The target is YtfP, a gamma-glutamylcyclotransferase family protein from Klebsiella. The site is a stretch of beta strands and adjoining loops, and the binder is an antibody Fv with a heavy chain (HC) and a light chain (LC).

Target sequence: MFTAVYDANKATATGWTNAQWLGAHSVDDYQLYSLGHYPGAVPGEGTVHGEVYRIDASTLAELDALRTKGGEYARHLIQTPYGSAWMYVYQRSVEGCTLIANGNWLDRDQY

Starting design: VH: QVQLVQSGAEVKKPGASVKVSCETSGYTGKSKPISWVRQAPGHGLEWMGWIIAYYGATNYAQKLQGRVTMTTDTSTSTAYMELRSLRSDDTAVYYCARGANSDVLLAYWGQGTLVTVSS VL: DIQMTQSPSSVSASVGDRVTITCRASQGIIQALAWFQHKPGKAPKLLIYAANRLQSGVPSRFSGSGSGTDFTLTISSLQPEDFATYYCQQLMGQTYTFGQGTRLEIK

The two are predicted to dock like this:
């Protein structure tokens, strides 16, 4: 069984077994923060840029185990041109974290 | 606050077309989907399709393929649903709905538009 | 399209009762499921999303459970304002079909 997942410009996709790239997608009404080694997308005025991947159930289970521990991220369904996709939305405070104003994780070192 | 305000009730004859409008306040992102849902008298909710304005992307319920067109006008923050070749079983209340933050959830709904198709 | 089948079609219950409504998907949808309340003359109201998450402003007596193909909406202590028709909706992939509805009536 397959589903789709959203990733902010390959921030975590390199660890996804059997993932298939579907295409680029930008998500409105989210802001992107750097949490250090990981991005955190939170609701807010802004746009996040990323990609949609088709993944299997085991990959989704691995992402859930990694991301949702202690309630740090929650899965939300977003709509993309490729259909619905799971987006991990950061659930904790971003106070003191760096805002990546252009929404592009690849530019995080410029902020 | 997001609010969706739909056009008024319509009475049509079989074979005609109807175009229902849905004006959104607080609609600031073009990538947020707008969905259309209808309910015929005595029946349940029926999903008709969605549109994402930024991409021009649409997807329609299989039974409506070829008869429905969904569009947007971003200058007026208005979504449209046009249903062609109307039949009596297209009599229904038509709703527009959308989520928040580009999600698929139908958290905000219009008030509904009654379309009556009678011979 | 993924078919959603609700049970029961209707239920009669009294204020204070615990009510459960089920929804079955024709194929796995993980947790891509929402529950709605619909009253005559009003727009549907979102209650539960992602199978088990409570929408803002919805009373905590509503809860959802399930994953894969089998899902349940529970109202723990029925209130007078809860008499309505309830729908599940799958949100997997590109089409987002509803169940046929469950009418909850006063006994």
């Amino acid at each position: 069984m397959f589903t789709a997942v959203y990733d902010a410009n390959k921030a975590t996709a390199t660890g996804w077994t059997n993932a298939q790239w579907l295409g680029a997608h930008s998500v409105d009404d989210y802001q992107l923060y750097s949490l250090g080694h990981y991005p955190g997308a939170v609701p807010g005025e802004g746009t996040v840029h990323g990609e949609v991947y088709r993944i299997d159930a085991s990959t989704l289970a691995e992402l859930d185990a990694l991301r949702t521990k202690g309630g740090e991220y929650a899965r939300h369904l977003i709509q993309t041109p490729y259909g619905s996709a799971w987006m991990y939305v950061y659930q904790r405070s971003v106070e003191g974290c760096t805002l990546i104003a252009n929404g592009n994780w690849l530019d995080r070192d410029q902020y | 606050q997001v609010q969706l305000v739909q056009s008024g009730a319509e009475v049509k004859k079989p074979g005609a077309s109807v175009k229902v409008s849905c004006e959104t306040s607080g609609y600031t992102g073009k990538s947020k989907p707008i969905s259309w849902v209808r309910q015929a008298p005595g029946h349940g909710l029926e999903w008709m399709g969605w549109i994402i304005a930024y991409y021009g992307a649409t997807n329609y319920a299989q039974k409506l393929q070829g008869r429905v067109t969904m569009t947007t006008d971003t200058s007026t923050s208005t979504a449209y649903m046009e249903l062609r070749s109307l039949r009596s079983d297209d009599t229904a209340v038509y709703y527009c709905a959308r989520g928040a933050n580009s999600d698929v959830l139908l958290a905000y709904w219009g008030q509904g538009t009654l379309v009556t198709v009678s011979s | 399209d993924i078919q959603m089948t609700q049970s029961p079609s209707s239920v009669s219950a009294s204020v204070g009762d615990r009510v459960t409504i089920t929804c079955r998907a024709s194929q796995g949808i993980i947790q891509a499921l929402a529950w709605f309340q619909h009253k005559p003359g009003k727009a549907p109201k979102l209650l539960i999303y992602a199978a088990n998450r409570l929408q803002s402003g919805v009373p905590s007596r509503f809860s959802g459970s399930g994953s894969g193909t089998d899902f349940t909406l529970t109202i723990s202590s029925l209130q007078p304002e809860d008499f309505a028709t309830y729908y599940c909706q799958q949100l997997m992939g590109q089409t987002y079909t509803f169940g046929q509805g469950t009418r909850l009536e006063i006994k």

The HC loops face the target's acidic Asp28 and Asp29 and the segment from Leu77 to Pro81, while the LC loops cover Ser84 and a largely nonpolar patch of Met1, Thr3, Leu60 and Trp86. Binder residues are marked HC or LC and numbered sequentially along each chain; unmarked residues belong to the target.

Nothing here is measured: all structures and outcomes are computed predictions. Each trial is compared with the template, the best design so far.

## Trial 1: HC 50 and 52, LC 28

Q: Is the HC Trp50Tyr/HC Ile52His/LC Gly28Arg variant predicted to bind the target more strongly?

A: No, it is predicted to bind more weakly. HC Tyr50 adds hydrogen bonds to Gln79 and the Thr80 backbone, and LC Arg28 rests against Met1. But HC His52 gives up the isoleucine's packing against Gln79 and Thr80, and LC Ile30 loses Trp86. Lost packing may outweigh the gains, though no single substitution can be blamed.

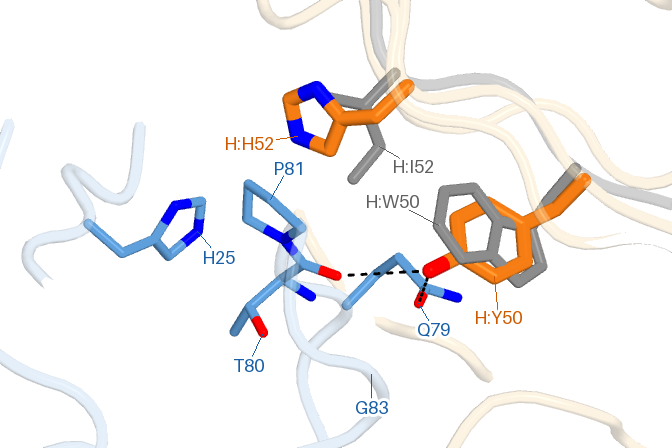
HC Trp50Tyr/Ile52His near Gln79, Thr80 and Pro81, with old side chains gray, new ones orange and target residues blue. Each close-up shows one of several predicted models, with close polar atoms joined by dashes; the description keeps to bonds found in a majority of the models.

## Trial 2: HC 30

Q: How would binding shift if the binder took on HC Lys30Arg?

A: It is predicted to strengthen, and this becomes the template. The lysine only grazes Asp28, whereas the arginine hydrogen-bonds to it through its own backbone. Both are positive, so the benefit may lie in how the loop sits.

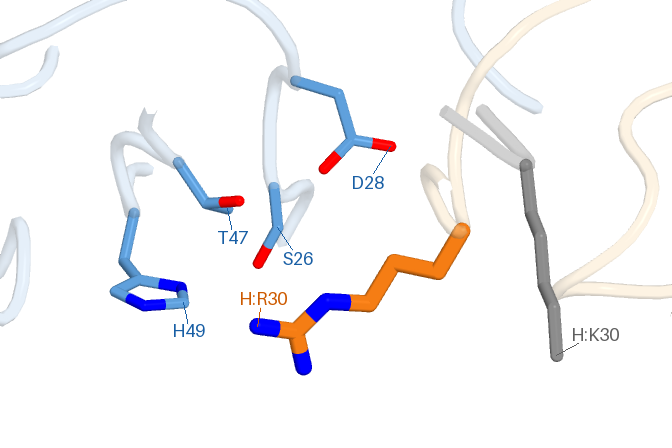
HC Lys30Arg beside Ser26 and Asp28.

## Trial 3: HC 103, LC 52 and 91

Q: Is this binder improved by HC Asp103Leu/LC Asn52Ser/LC Leu91Val?

A: It appears not; predicted binding worsens sharply. In the template, HC Asp103 skims Tyr30 and the strand around Leu77, LC Asn52 has no consistent partner, and the LC Leu91 backbone bonds to Ser84. The variant cannot be placed reliably on the target, so contacts cannot explain the drop.

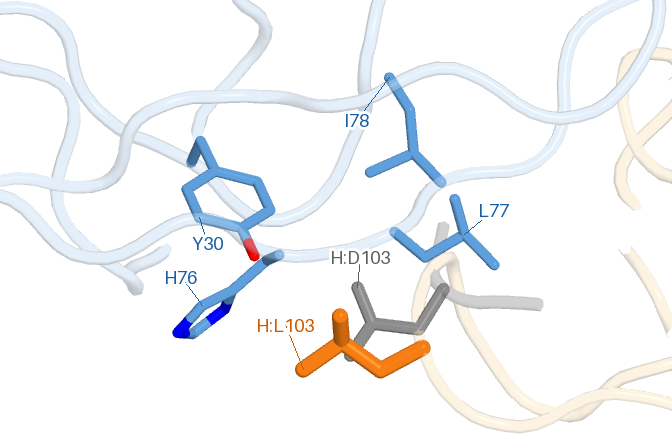
HC Asp103Leu with Tyr30, His76, Leu77 and Ile78.

## Trial 4: HC 29

Q: Is the HC Gly29Ser variant predicted to bind more strongly?

A: No, its modelled binding is weaker. Serine hydrogen-bonds to Asp28, which glycine hardly reaches, and HC Tyr27 engages Asp29. Meanwhile HC Asn101 loses its bond to the Asp29 backbone and LC Met92 leaves Met1. The local gain may come at the expense of fit elsewhere.

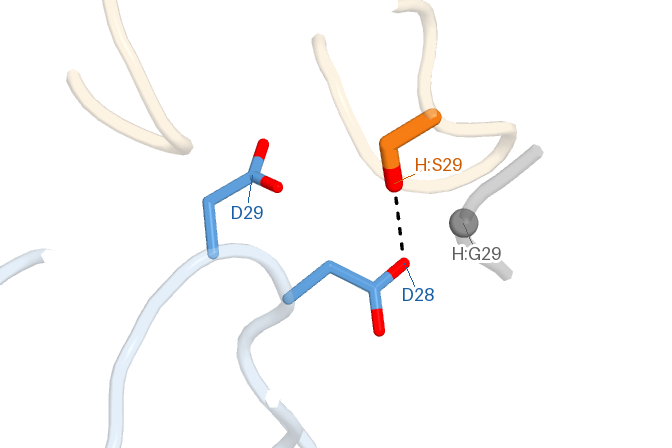
HC Gly29Ser next to Asp28 and Asp29.

## Trial 5: HC 30 to 32

Q: How would binding shift with HC Arg30Asp/Ser31Thr/Lys32Gln?

A: It is expected to weaken. HC Asp30 keeps the backbone bond to Asp28 and HC Thr31 adds contact there, but HC Gln32 replaces a salt bridge to Asp29 with a hydrogen bond. Charge is a plausible cause, since the loop goes from positive to negative while facing acidic residues.

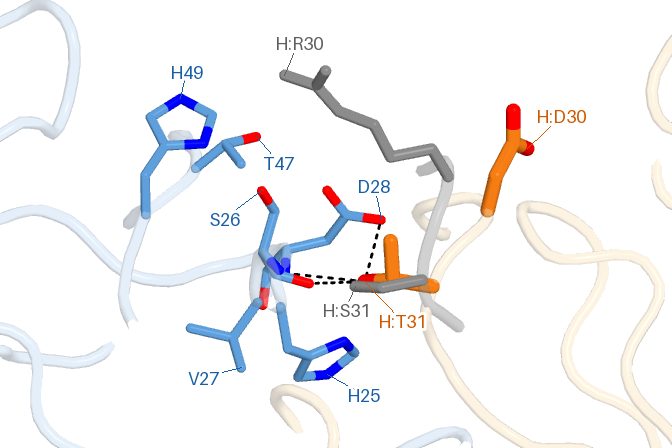
HC Arg30Asp/Ser31Thr near His25, Ser26 and Asp28.

## Trial 6: HC 52 and 101, LC 91

Q: Is the binder improved by HC Ile52Leu/HC Asn101Gly/LC Leu91Val?

A: It appears not; computed binding worsens. HC Leu52 holds Thr80 and Pro81 but loses Gln79, as do HC Trp50 and the HC Ser102 backbone. HC Gly101 drops the asparagine's contacts with Asp29 and Tyr30, while LC Val91 retains the bond to Ser84. A new salt bridge from HC Arg30 to Asp28 seems too little to compensate.

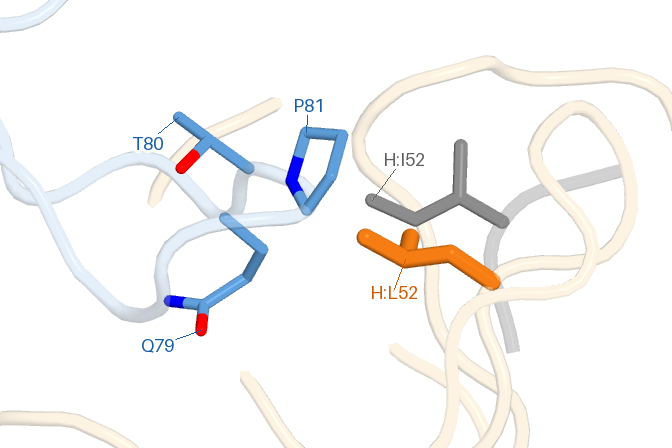
HC Ile52Leu with Gln79, Thr80 and Pro81.

## Trial 7: LC 91

Q: Is a variant with LC Leu91Val alone predicted to bind more strongly?

A: No, the prediction is weaker binding. Valine keeps the backbone bond to Ser84 and adds packing against Leu77. Nearby, LC Tyr96 stops packing against Ser84 and moves its hydrogen bond from that residue's backbone to its side chain. The shorter, beta-branched valine may disturb the loop, and could account for part of the losses in trials 3 and 6.

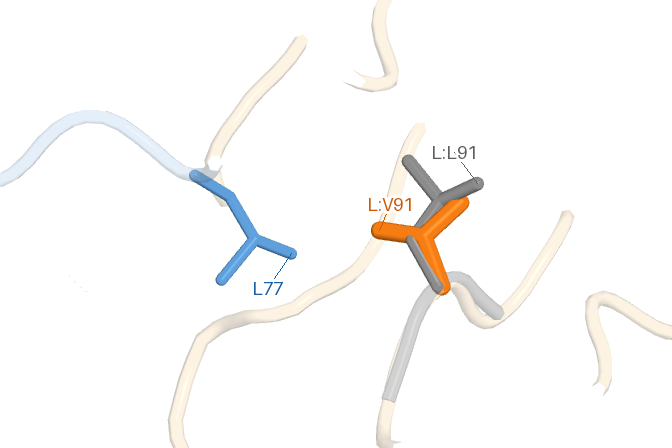
LC Leu91Val beside Leu77.

## Trial 8: HC 52

Q: How would binding shift if the binder took on HC Ile52Thr?

A: It is predicted to weaken greatly. Isoleucine lies across Gln79, Thr80 and Pro81; with threonine, no dependable binding arrangement emerges. Threonine is similarly branched but smaller and polar. Histidine and leucine also fare poorly here, albeit alongside other substitutions, suggesting that both nonpolar bulk and shape matter.

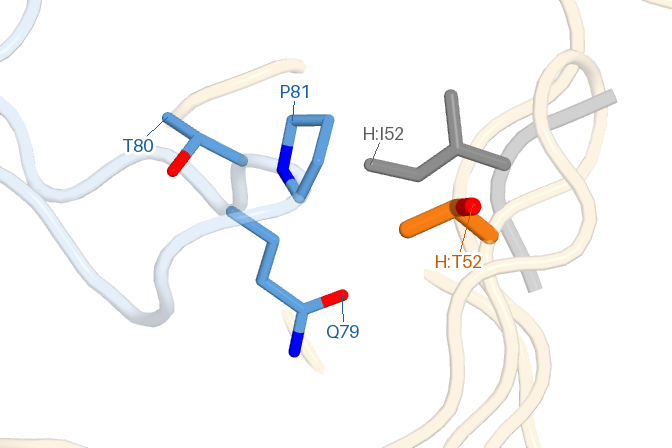
HC Ile52Thr with Gln79, Thr80 and Pro81.

## Trial 9: HC 55

Q: Is the binder improved by HC Tyr55Leu?

A: It appears not; modelled binding is far worse. Tyrosine packs against His25 and Pro81 and hydrogen-bonds to His25, whereas leucine keeps only Pro81. Bonds from other HC residues to the backbones of Asp28, Asp29 and Leu77 also vanish, so the long aromatic side chain may help seat the HC loops.

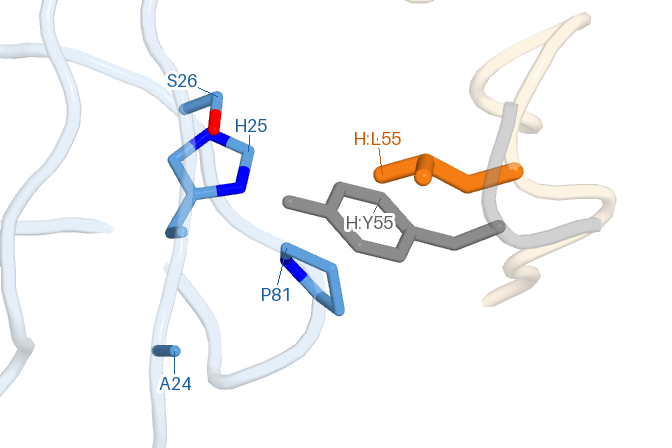
HC Tyr55Leu near His25, Ser26 and Pro81.

## Trial 10: HC 33 and 102, LC 92

Q: Is the HC Pro33Ser/HC Ser102Ala/LC Met92Leu variant predicted to bind more strongly?

A: Yes, predicted binding is stronger, and all three substitutions enter the template. HC Ser33 keeps proline's packing against Gln79 and adds a hydrogen bond to it. LC Leu92 trades Met1 and Thr3 for Trp86, whose ring suits a nonpolar partner. HC Ala102 gives up bonds to the Asp28 and Gln79 backbones.

Elsewhere, HC Arg30 gains a salt bridge to Asp28, and HC Ser31 replaces HC Tyr55 as hydrogen-bond partner to His25. Which substitution drives the gain is unresolved.

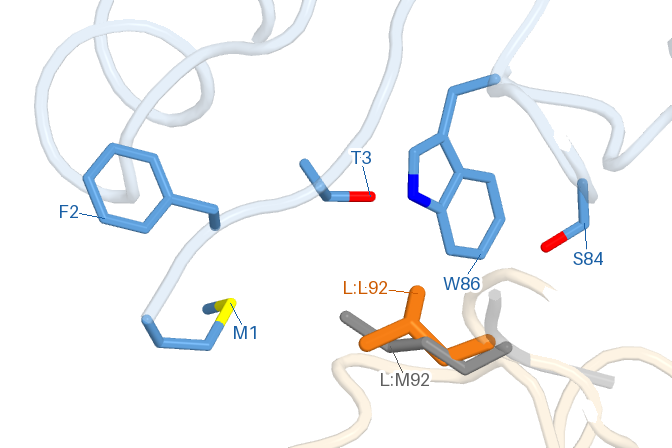
LC Met92Leu among Met1, Thr3 and Trp86.

## Trial 11: LC 31

Q: How would binding shift with LC Gln31Glu?

A: It is predicted to stay about the same, so the template is unchanged. A hydrogen bond to Arg75 becomes a salt bridge. The cost of pulling charged groups out of water may cancel the added attraction.

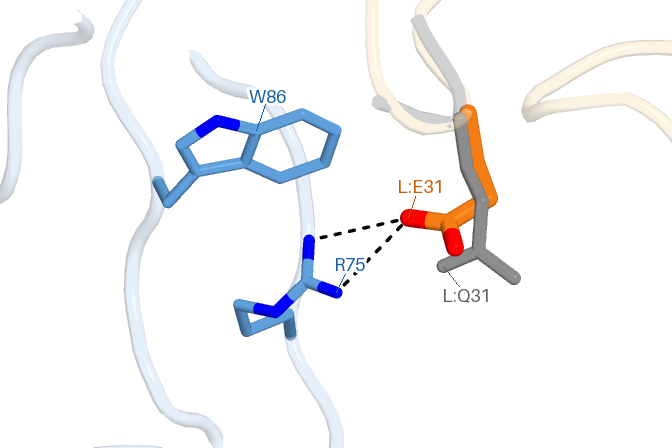
LC Gln31Glu with Arg75 and Trp86.

## Trial 12: HC 31

Q: Is the binder improved by HC Ser31Lys?

A: It appears not; predicted binding worsens. Serine hydrogen-bonds to His25 and the Gln79 backbone, while lysine merely leans on Ser26. HC Ser33 also loses its bond to Gln79. Despite the acidic residues nearby, lysine is probably too long to fill serine's bridging role.

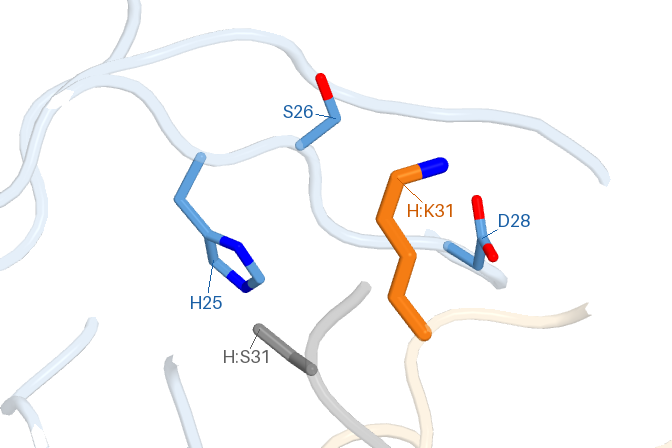
HC Ser31Lys near His25, Ser26 and Asp28, with the old binder overlaid on the new pose.

## Trial 13: HC 32 and 103, LC 93

Q: Is the HC Lys32Ile/HC Asp103Gly/LC Gly93Leu variant predicted to bind more strongly?

A: No, its computed binding is comparable, and the template stands. HC Ile32 loses the salt bridge to Asp29, and HC Gly103, like the aspartate, only brushes Leu77. LC Leu93 preserves the backbone bonds to Ser84 and adds packing against Thr3. The changes may offset one another, or each may matter little.

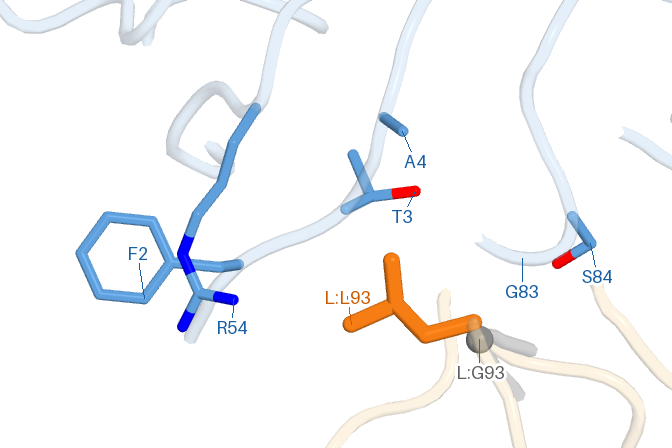
LC Gly93Leu near Thr3, Gly83 and Ser84.

## Trial 14: HC 29, LC 91 and 94

Q: How would binding shift with HC Gly29Ser/LC Leu91Val/LC Gln94Asp?

A: It is expected to weaken. LC Val91 again meets Leu77, while HC Ser29 and LC Asp94 remain at the fringe, by Asp28 and Tyr82 respectively. Hydrogen bonds from HC Ser31 to Gln79 and from LC Gln31 to Arg75 disappear. The first two substitutions are each unfavorable on the earlier template, so LC Asp94 need not be at fault.

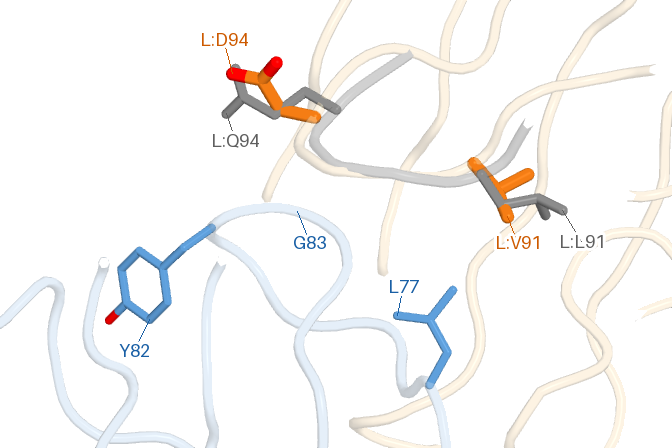
LC Leu91Val/Gln94Asp with Leu77, Tyr82 and Gly83.

## Trial 15: LC 30

Q: Is the binder improved by LC Ile30Leu?

A: It appears not; predicted binding hardly changes, and isoleucine stays. Both side chains cover Met1, Thr3, Leu60 and Trp86, so this patch seems to accept either branching pattern.

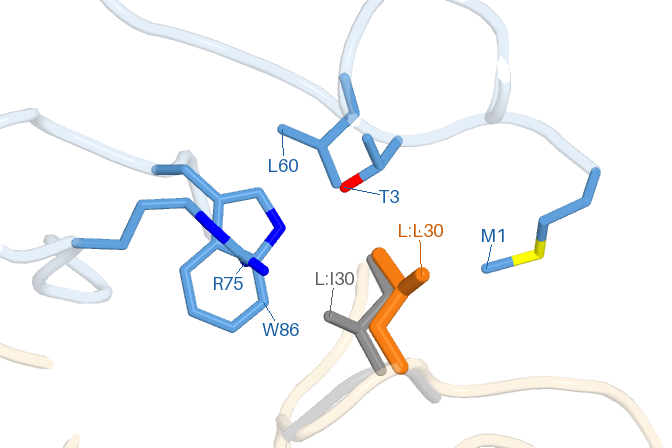
LC Ile30Leu among Met1, Thr3, Leu60 and Trp86.

## Trial 16: LC 96

Q: Is the LC Tyr96Phe variant predicted to bind more strongly?

A: No, modelled binding is similar, and tyrosine is kept. Phenylalanine still lies against Ser84 but loses both the hydrogen bond and the packing with Gln79. The hydroxyl seems dispensable, perhaps because HC residues already surround Gln79.

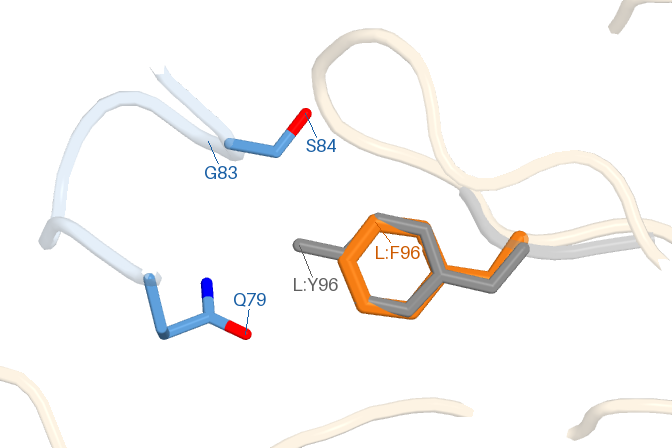
LC Tyr96Phe with Gln79, Gly83 and Ser84.

## What the predictions favor

The best design comes from trial 10. It carries HC Lys30Arg/Pro33Ser/Ser102Ala and LC Met92Leu, and is predicted to bind far better than the starting design.

Final design: VH: QVQLVQSGAEVKKPGASVKVSCETSGYTGRSKSISWVRQAPGHGLEWMGWIIAYYGATNYAQKLQGRVTMTTDTSTSTAYMELRSLRSDDTAVYYCARGANADVLLAYWGQGTLVTVSS VL: DIQMTQSPSSVSASVGDRVTITCRASQGIIQALAWFQHKPGKAPKLLIYAANRLQSGVPSRFSGSGSGTDFTLTISSLQPEDFATYYCQQLLGQTYTFGQGTRLEIK

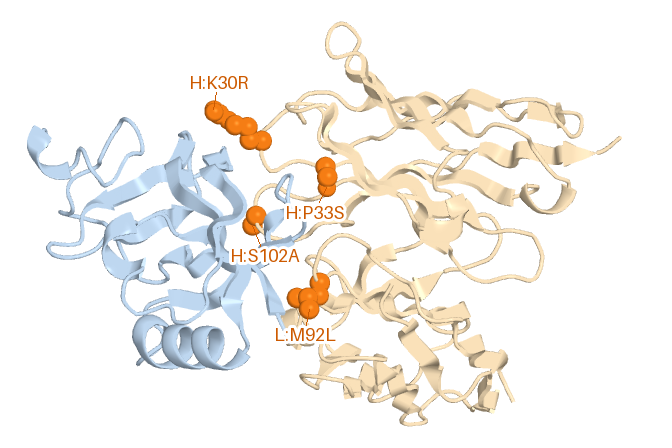
The final complex, with the target pale blue, the binder pale orange and side chains that differ from the start as orange spheres.

Above all, the predictions favor close packing over Gln79, Thr80 and Pro81, with isoleucine at HC 52 and tyrosine at HC 55, joined by HC Trp50. Toward Asp28 and Asp29 they favor arginine at HC 30, while the HC Lys32 salt bridge can go in at least one combination. Small hydrogen-bonding serines at HC 31 and 33 engage His25 and Gln79, though the latter is never tested alone.

On the LC side, the favored design sets nonpolar residues at LC 30 and 92 against Trp86, with isoleucine or leucine equally suitable at LC 30. The backbones of LC 91 and 93 hold Ser84, and either tyrosine or phenylalanine serves at LC 96.

The predictions argue against smaller side chains at HC 52, HC 55 and LC 91, serine at HC 29, lysine at HC 31 and, less certainly, a negative loop opposite the acidic pair. They give little reward for an extra hydrogen bond or salt bridge as such, and favor keeping the surrounding packing intact.